The target is a DUF2018 family protein from Campylobacterota, possibly a single domain of it: MIDINWEEFKIFKQHSAKKENNFETLLDFLKSYYSMTNPSEIYETMANDETAKLMLKKRDLNSNADLEKHLFKCFE

The starting binder is a nanobody of 119 residues: QVQLVESGGGLVQAGGSLRLSCAASGSISNILKMGWYRQAPGKQRELVAAIISGDMTLYADSVKGRFTISRDNAKNTVYLQMNSLKPGDTAVYYCNLRQRGGGRLYDYWGQGTQVTVSS

Predicted complex (target, then binder):
């Protein structure tokens, strides 16, 4: 599990076509910038980061159960 | 083991240009990111530019439009073309390479090369 560099996330977000959707942008960031391919690792990274949880609250993904369900659906 | 050798730093007047090079050698396999960071005295190290996932390029706002990152895949070498240099670009510039090995993610760093921009 990695510690997210939020300054580098801001730079990545500026180059993202999905910059209005913080969940999709963060997912793309973890997949491409940190080369995460395992949805369980991505889930644990998002669920255990206070800044990530706060950022995802606006998308109703702030509960761990809702986050896990939504995240794993993206890998179907 | 991967080693990174930076070159191209130096002293330049404001408005000038420099081209940094970083050659990677050793056990190169699955390169995921190559990029440049910089650190000025009393400041935190910051991302300047990177190439990720093949061809996606990223630039810090402070250098966008002035700096261009490029890569020569055959030589495992990354370049940073720095144009319209400003005194605020003065820093030690570090090359970074991230690759996957044995199921783990590894970051490698160069020794750093000094760039000094005089007014």
């Amino acid at each position: 599990m990695i510690d997210i560099n939020w300054e580098e996330f801001k730079i990545f977000k500026q180059h993202s076509a999905k910059k209005e959707n913080n969940f999709e942008t963060l997912l793309d960031f973890l997949k491409s910038y940190y080369s995460m391919t395992n949805p369980s690792e991505i889930y644990e990274t998002m669920a255990n980061d206070e800044t990530a949880k706060l950022m995802l609250k606006k998308r109703d993904l702030n509960s761990n159960a809702d986050l896990e369900k939504h995240l794993f659906k993206c890998f179907e | 083991q991967v080693q990174l050798v930076e070159s191209g730093g130096g002293l330049v007047q404001a408005g000038g240009s420099l081209r940094l090079s970083c050659a990677a050698s050793g056990s190169i396999s699955n390169i995921l990111k190559m990029g440049w960071y910089r650190q000025a005295p009393g400041k935190q190290r910051e991302l300047v530019a990177a190439i990720i996932s093949g061809d996606m390029t990223l630039y810090a706002d402070s250098v966008k439009g002035r700096f261009t990152i490029s890569r020569d895949n055959a030589k495992n070498t990354v370049y940073l073309q720095m144009n319209s240099l400003k005194p605020g670009d003065t820093a030690v510039y570090y090359c970074n390479l991230r690759q996957r090995g044995g199921g783990r993610l590894y970051d490698y760093w160069g020794q750093g090369t000094q760039v000094t921009v005089s007014s």

The site on the target is largely helical, including Glu8, Ile11, Phe12, Gln14, His15, Asp28, Ser32, Tyr33, Tyr34 and Glu41, with loop residues such as Ile2 and Ser35 alongside. The nanobody meets it with its three CDR loops and part of its framework. Numbering is sequential along each chain and follows no antibody scheme.

Every structure here is computed, and every verdict on binding comes from assessing those modelled interfaces, with nothing measured. Each candidate carries one or two replacements in the binder and is compared with the reference, the best design up to that point.

What does M56R do in CDR2, where the binder's Met56 rests against the target's Phe12 and His15? It is predicted to strengthen binding, and the candidate becomes the reference. Arg56 gives up His15 but stays on Phe12 and forms a salt bridge with target Asp28. Arginine probably suits this spot because its long stem can cover an aromatic ring while its charged tip reaches an acid.

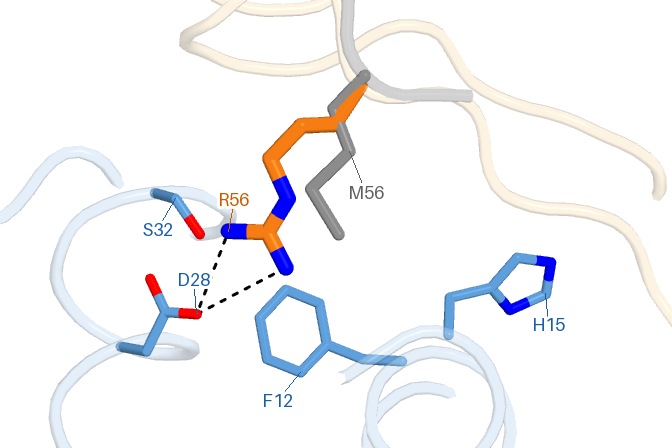
M56R is shown with target Phe12, His15, Asp28 and Ser32, the old side chain in gray, the new one in orange and target residues in blue. In every panel, a dashed line is a polar contact in that particular model; the description keeps to bonds found in a majority of the models.

How do L58Q and R100V fare together? Binder Leu58 lies against target Phe12, His15 and Tyr33, while Arg100 in CDR3 hydrogen-bonds to the backbone of target Ser35. Predicted binding is far weaker, and the model finds no reliable placement for the binder. A polar glutamine may sit poorly among those rings, but this pair cannot show which replacement is responsible.

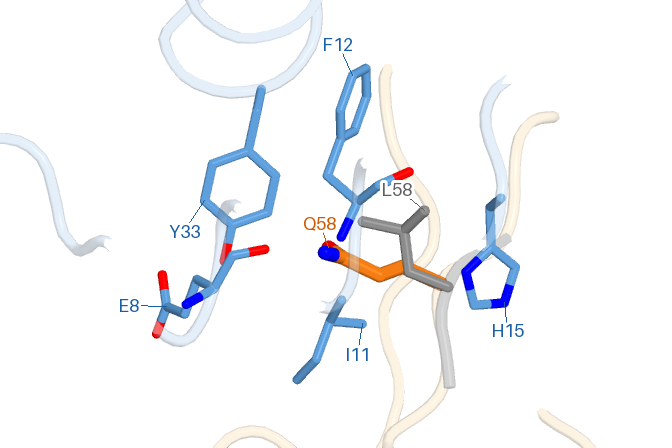
L58Q is laid onto the earlier design's pose, with target Glu8, Ile11, Phe12, His15 and Tyr33.

What follows from S53N with G101R? Binder Ser53 sits against target Ser32, and Gly101 has no lasting contact. The pair is predicted to be harmless but no help, so the reference stays. Asn53 only grazes Ser32 and Arg101 finds no steady partner, although binder Leu105 gains contact with target Tyr34. The added charge apparently goes unused.

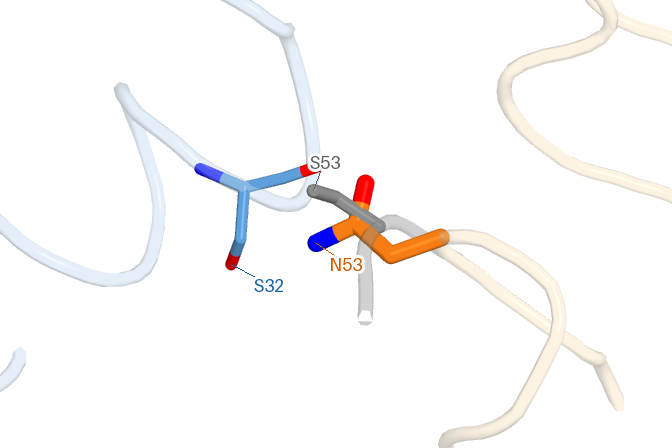
S53N is shown beside target Ser32.

What about L32N, in CDR1, where the binder's Leu32 leans on target Ser35? The modelled interaction gets stronger, and this candidate is the new reference, carrying Arg56 and Asn32. The asparagine hydrogen-bonds to Ser35 and to the backbone of target Tyr33. Binder Arg56 and Arg100 gain hydrogen bonds to target Ser32 and the Tyr34 backbone respectively, while binder Tyr37 loses its bond to Tyr33. A small amide probably satisfies polar groups here that leucine could only cover.

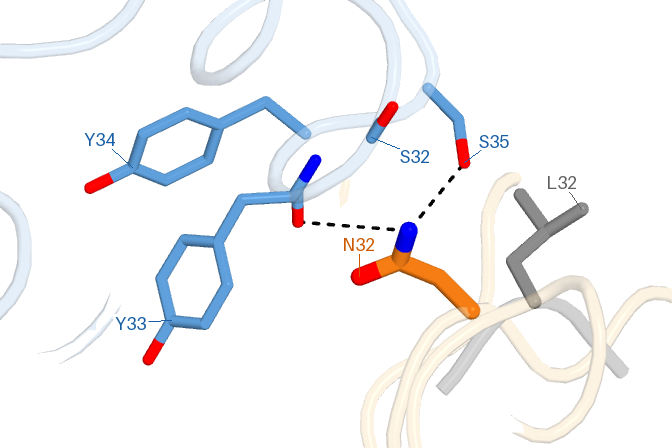
L32N is shown with target Ser32, Tyr33, Tyr34 and Ser35.

How does the interface respond to R98M? Binder Arg98, in CDR3, hydrogen-bonds to the backbone of target Tyr33 and lies against Tyr34. The replacement is predicted to weaken binding and is set aside. Met98 rests on Tyr33, and binder Leu58 loses that ring. Binder Lys33 gains bonds to target Glu8 and Tyr33, and Asn32 to the Tyr34 backbone, but these seem insufficient to repay the losses.

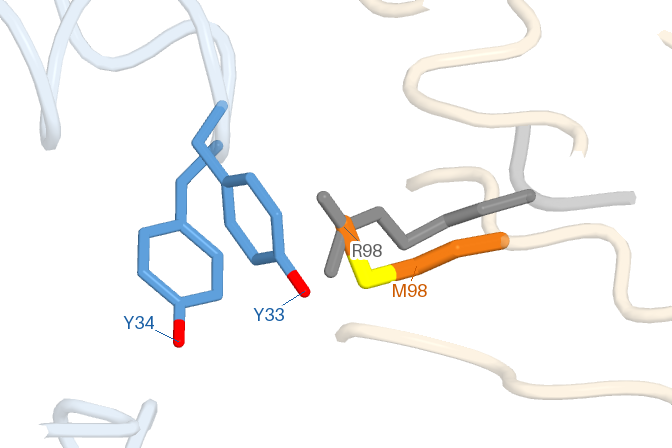
R98M is shown with target Tyr33 and Tyr34.

Does I31V matter, given that the binder's Ile31 has no steady contact with the target? Predicted binding is about the same, and the reference is kept. Val31 makes no steady contact either, so trimming this CDR1 side chain probably goes unnoticed at the interface.

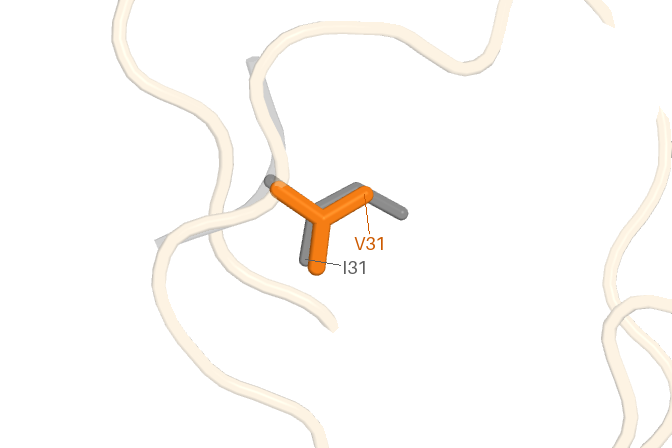
I31V is shown with no target residue close enough to be drawn.

What happens with I52N, where binder Ile52 in CDR2 presses against target Ser32 and Tyr33? It is predicted to be very harmful, leaving no trustworthy model of the complex. Asparagine is close to isoleucine in size but polar, so the likely cost is the loss of a hydrophobic surface against the tyrosine ring. An amide that suits one position need not suit another.

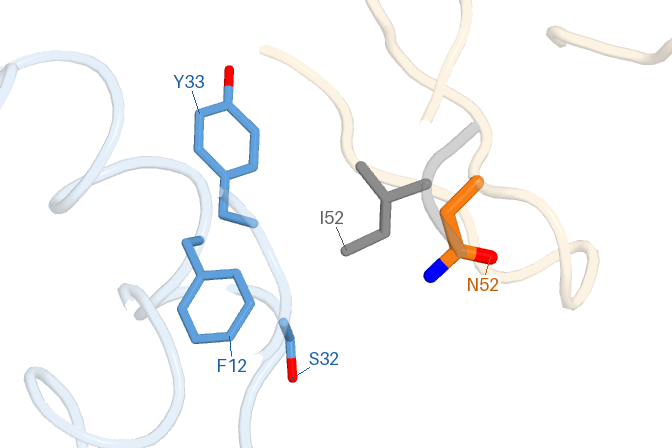
I52N is laid onto the earlier design's pose, with target Phe12, Ser32 and Tyr33.

What is the effect of combining S53K and R100Y? Binder Ser53 now just brushes target Ser35. Arg100 lies against Ser35, hydrogen-bonds to the backbone of target Tyr34 and Ser35, and forms a salt bridge with Glu41. The modelled interaction is essentially unchanged, and neither replacement is kept. Lys53 settles on target Ser32 as binder Ile52 leaves it, and Tyr100 retains only the packing on Ser35. Either the arginine's polar contacts add little, or the replacements offset each other.

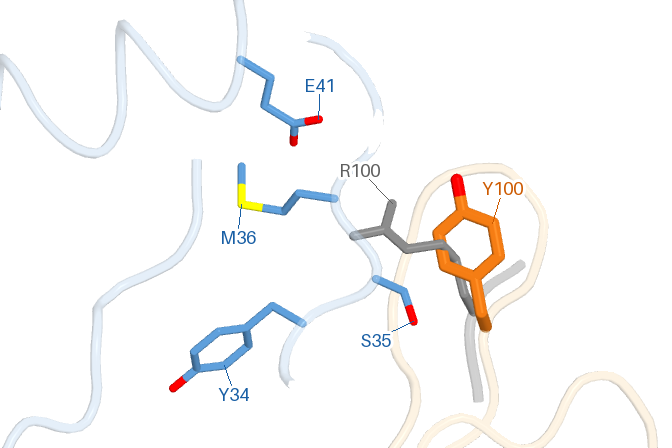
R100Y is shown with target Tyr34, Ser35, Met36 and Glu41.

And R100T alone, replacing that same arginine with its links to target Tyr34, Ser35 and Glu41? This is predicted to be harmless, though it brings no gain and is not adopted. Thr100 makes only glancing contact with Ser35. The arginine's bonds therefore look dispensable in this reference, perhaps because water competes for them at an exposed edge.

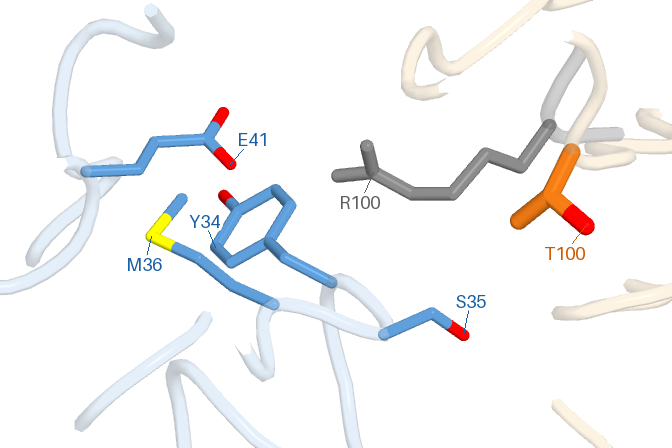
R100T is shown with target Tyr34, Ser35, Met36 and Glu41.

How does the binder do with both N32W and R98W? Its Asn32 and Arg98 each hydrogen-bond to the backbone of target Tyr33, with Asn32 also bonding to Ser35 and Arg98 lying on Tyr34. Predicted binding is much weaker, with no dependable arrangement of the two proteins. Bulky rings may crowd this stretch of the target and disrupt its hydrogen bonds, but the share of each replacement is unknown.

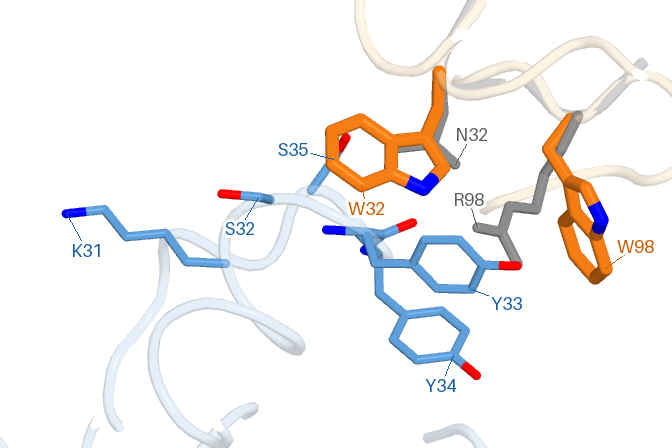
N32W and R98W are laid onto the earlier design's pose, with target Lys31, Ser32, Tyr33, Tyr34 and Ser35.

What does N32M do by itself, where binder Asn32 bonds to target Ser35 and the Tyr33 backbone? It is predicted to weaken binding greatly. Met32 merely rests on Ser35, and binder Arg100 loses its contacts with the Glu41 side chain and its packing on Ser35. Binder Tyr37 and Ser53 regain earlier contacts, without rescuing the candidate. Since Arg100 could be exchanged without penalty, the missing amide is the likelier cause.

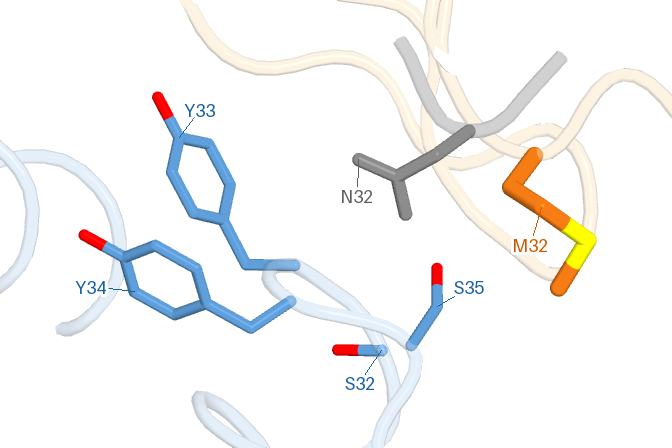
N32M is shown with target Ser32, Tyr33, Tyr34 and Ser35.

Does S53T change anything, where binder Ser53 only skims target Ser35? Predicted binding holds level, and the reference stands. Thr53 lightly touches target Ser32 and Ser35, so an extra methyl group seems too little to make a firm contact.

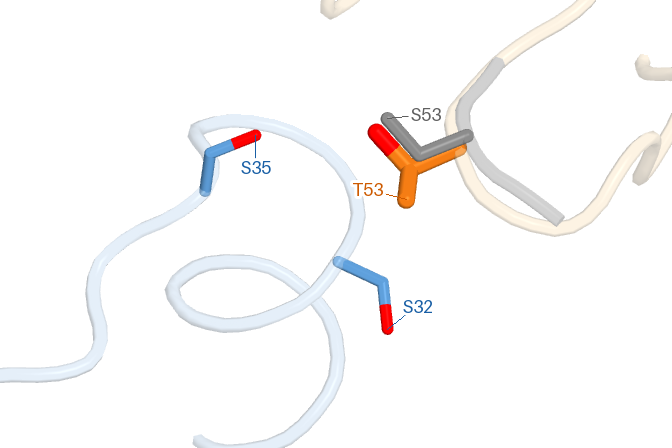
S53T is shown with target Ser32 and Ser35.

What comes of pairing S53I with R98M? Binder Ser53 hardly reaches target Ser35, while Arg98 bonds to the backbone of target Tyr33 and lies on Tyr34. The pair is predicted to be helpful, and both replacements join Asn32 and Arg56 in the new reference. Ile53 packs against target Ser32 and Ser35, and its backbone hydrogen-bonds to that of Ser32. Met98 again rests on Tyr33, binder Lys33 again engages target Glu8 and Tyr33, and Arg100 trades Ser35 for target Ile2.

Because R98M alone weakens predicted binding from the same reference, the improvement points to Ile53. Its branched hydrophobic side chain may fill space that the polar residues tried here fit less well. Whether it needs Met98 is untested.

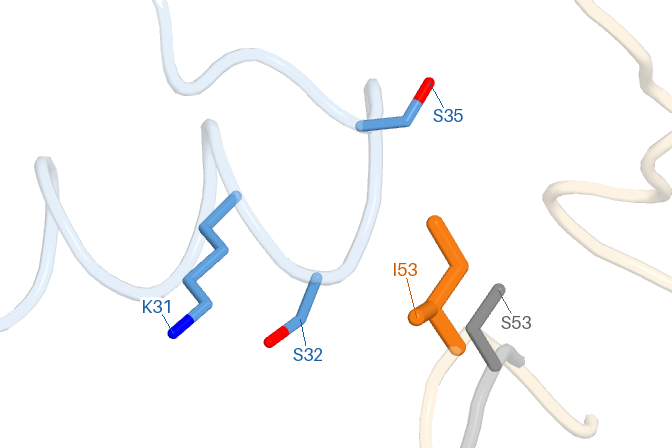
S53I is shown with target Lys31, Ser32 and Ser35.

Where do N32L and R100E lead? Binder Asn32 now bonds to target Ser35 and the backbone of Tyr33 and Tyr34, while Arg100 touches target Ile2 and Tyr34 and pairs with Glu41. The modelled interaction gets far weaker, and the binder shifts position. Leu32 lands on target Phe12, and Glu100 contacts target Ala17, close to the like charge of Asp28. Binder Lys33 loses its bond to Tyr33, and Met98 leaves that ring. Lost hydrogen bonds and charge repulsion could both contribute.

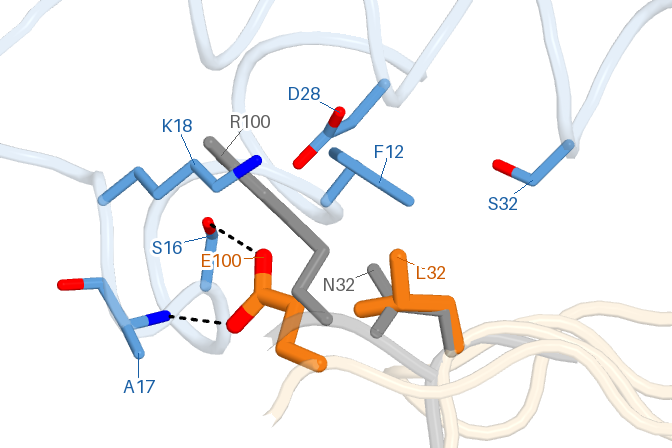
R100E and N32L are shown with the old binder laid onto the new pose, near target Phe12, Ser16, Ala17, Lys18, Asp28 and Ser32.

How is N32Y received, in place of the asparagine that bonds to target Tyr33, Tyr34 and Ser35? It is predicted to be severely harmful, and no convincing complex emerges. Tyrosine can form hydrogen bonds, but its hydroxyl sits beyond a large ring and probably cannot take up the compact amide's position.

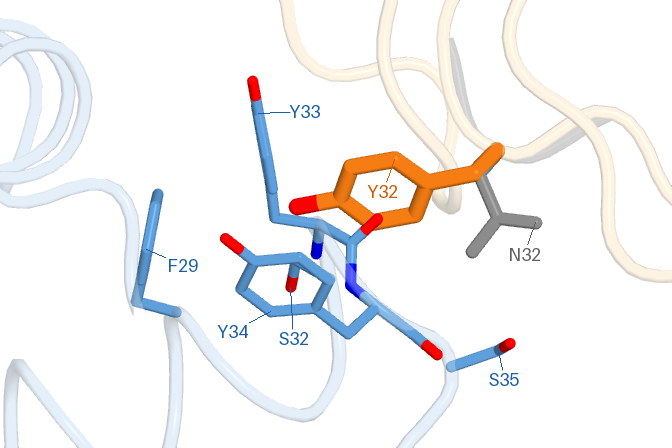
N32Y is laid onto the earlier design's pose, with target Phe29, Ser32, Tyr33, Tyr34 and Ser35.

What of N32E, at the same contact with target Ser35 and the neighboring backbone? Predicted binding is far weaker, and the binder's placement is again uncertain. Glutamate is longer, is charged and cannot donate a hydrogen bond to a backbone carbonyl. Polarity alone appears insufficient at this position.

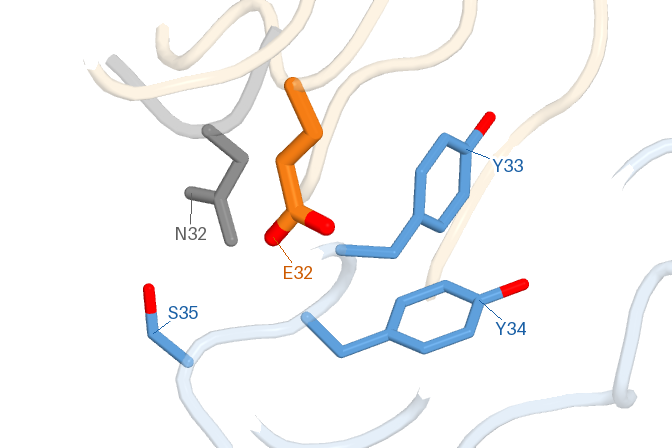
N32E is shown with target Tyr33, Tyr34 and Ser35.

What does I52V do, now that binder Ile52 contacts target Phe12, Ser32 and Tyr33? The modelled interaction gets weaker, so isoleucine stays. Val52 keeps Ser32 and Tyr33 but no longer reaches Phe12. Taken with I52N, this suggests that the position needs both hydrophobic character and enough length.

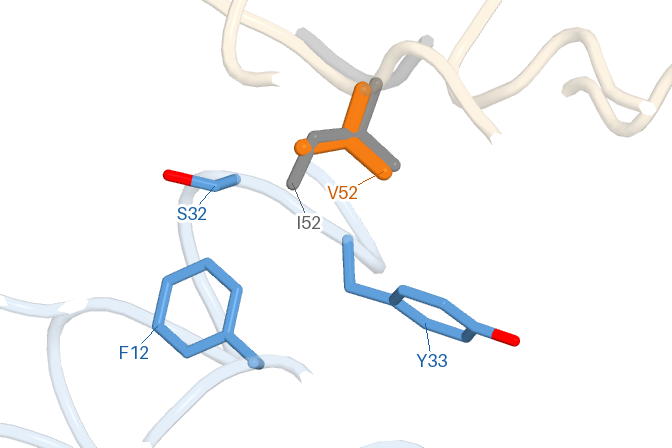
I52V is shown with target Phe12, Ser32 and Tyr33.

The best design overall carries L32N, S53I, M56R and R98M. Its predicted binding is far stronger than that of the starting nanobody, and its interface is modelled with confidence. Its sequence is: QVQLVESGGGLVQAGGSLRLSCAASGSISNINKMGWYRQAPGKQRELVAAIIIGDRTLYADSVKGRFTISRDNAKNTVYLQMNSLKPGDTAVYYCNLMQRGGGRLYDYWGQGTQVTVSS

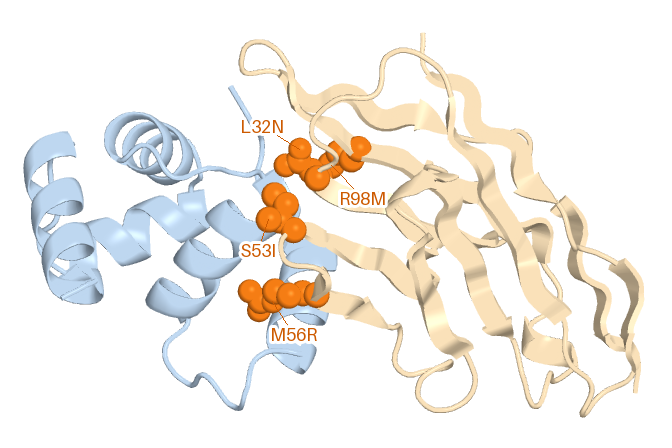
The whole final complex is shown with the target in pale blue, the binder in pale orange and the side chains that differ from the start as orange spheres.

For this target, the predictions favor a binder that covers the aromatic patch around Phe12 and Tyr33 while hydrogen-bonding to the stretch from Ser32 to Ser35. Binder position 32 does best with asparagine, a short, neutral amide. Position 52 wants the hydrophobic reach of isoleucine, and position 56 favors arginine, spanning target Phe12 and Asp28. Isoleucine at 53 is favored alongside Met98, although that methionine is not a predicted gain by itself. Binder Leu58 on target Phe12 and His15, and binder Lys33 and Tyr37 on target Glu8, support the modelled interface, but none is tested in isolation.

The predictions argue against bulky, hydrophobic or acidic residues at binder position 32, and against a polar or shorter one at 52. Positions 31, 100 and 101 tolerate some change, though an acid at 100 deserves caution near the target's Asp28 and Glu41.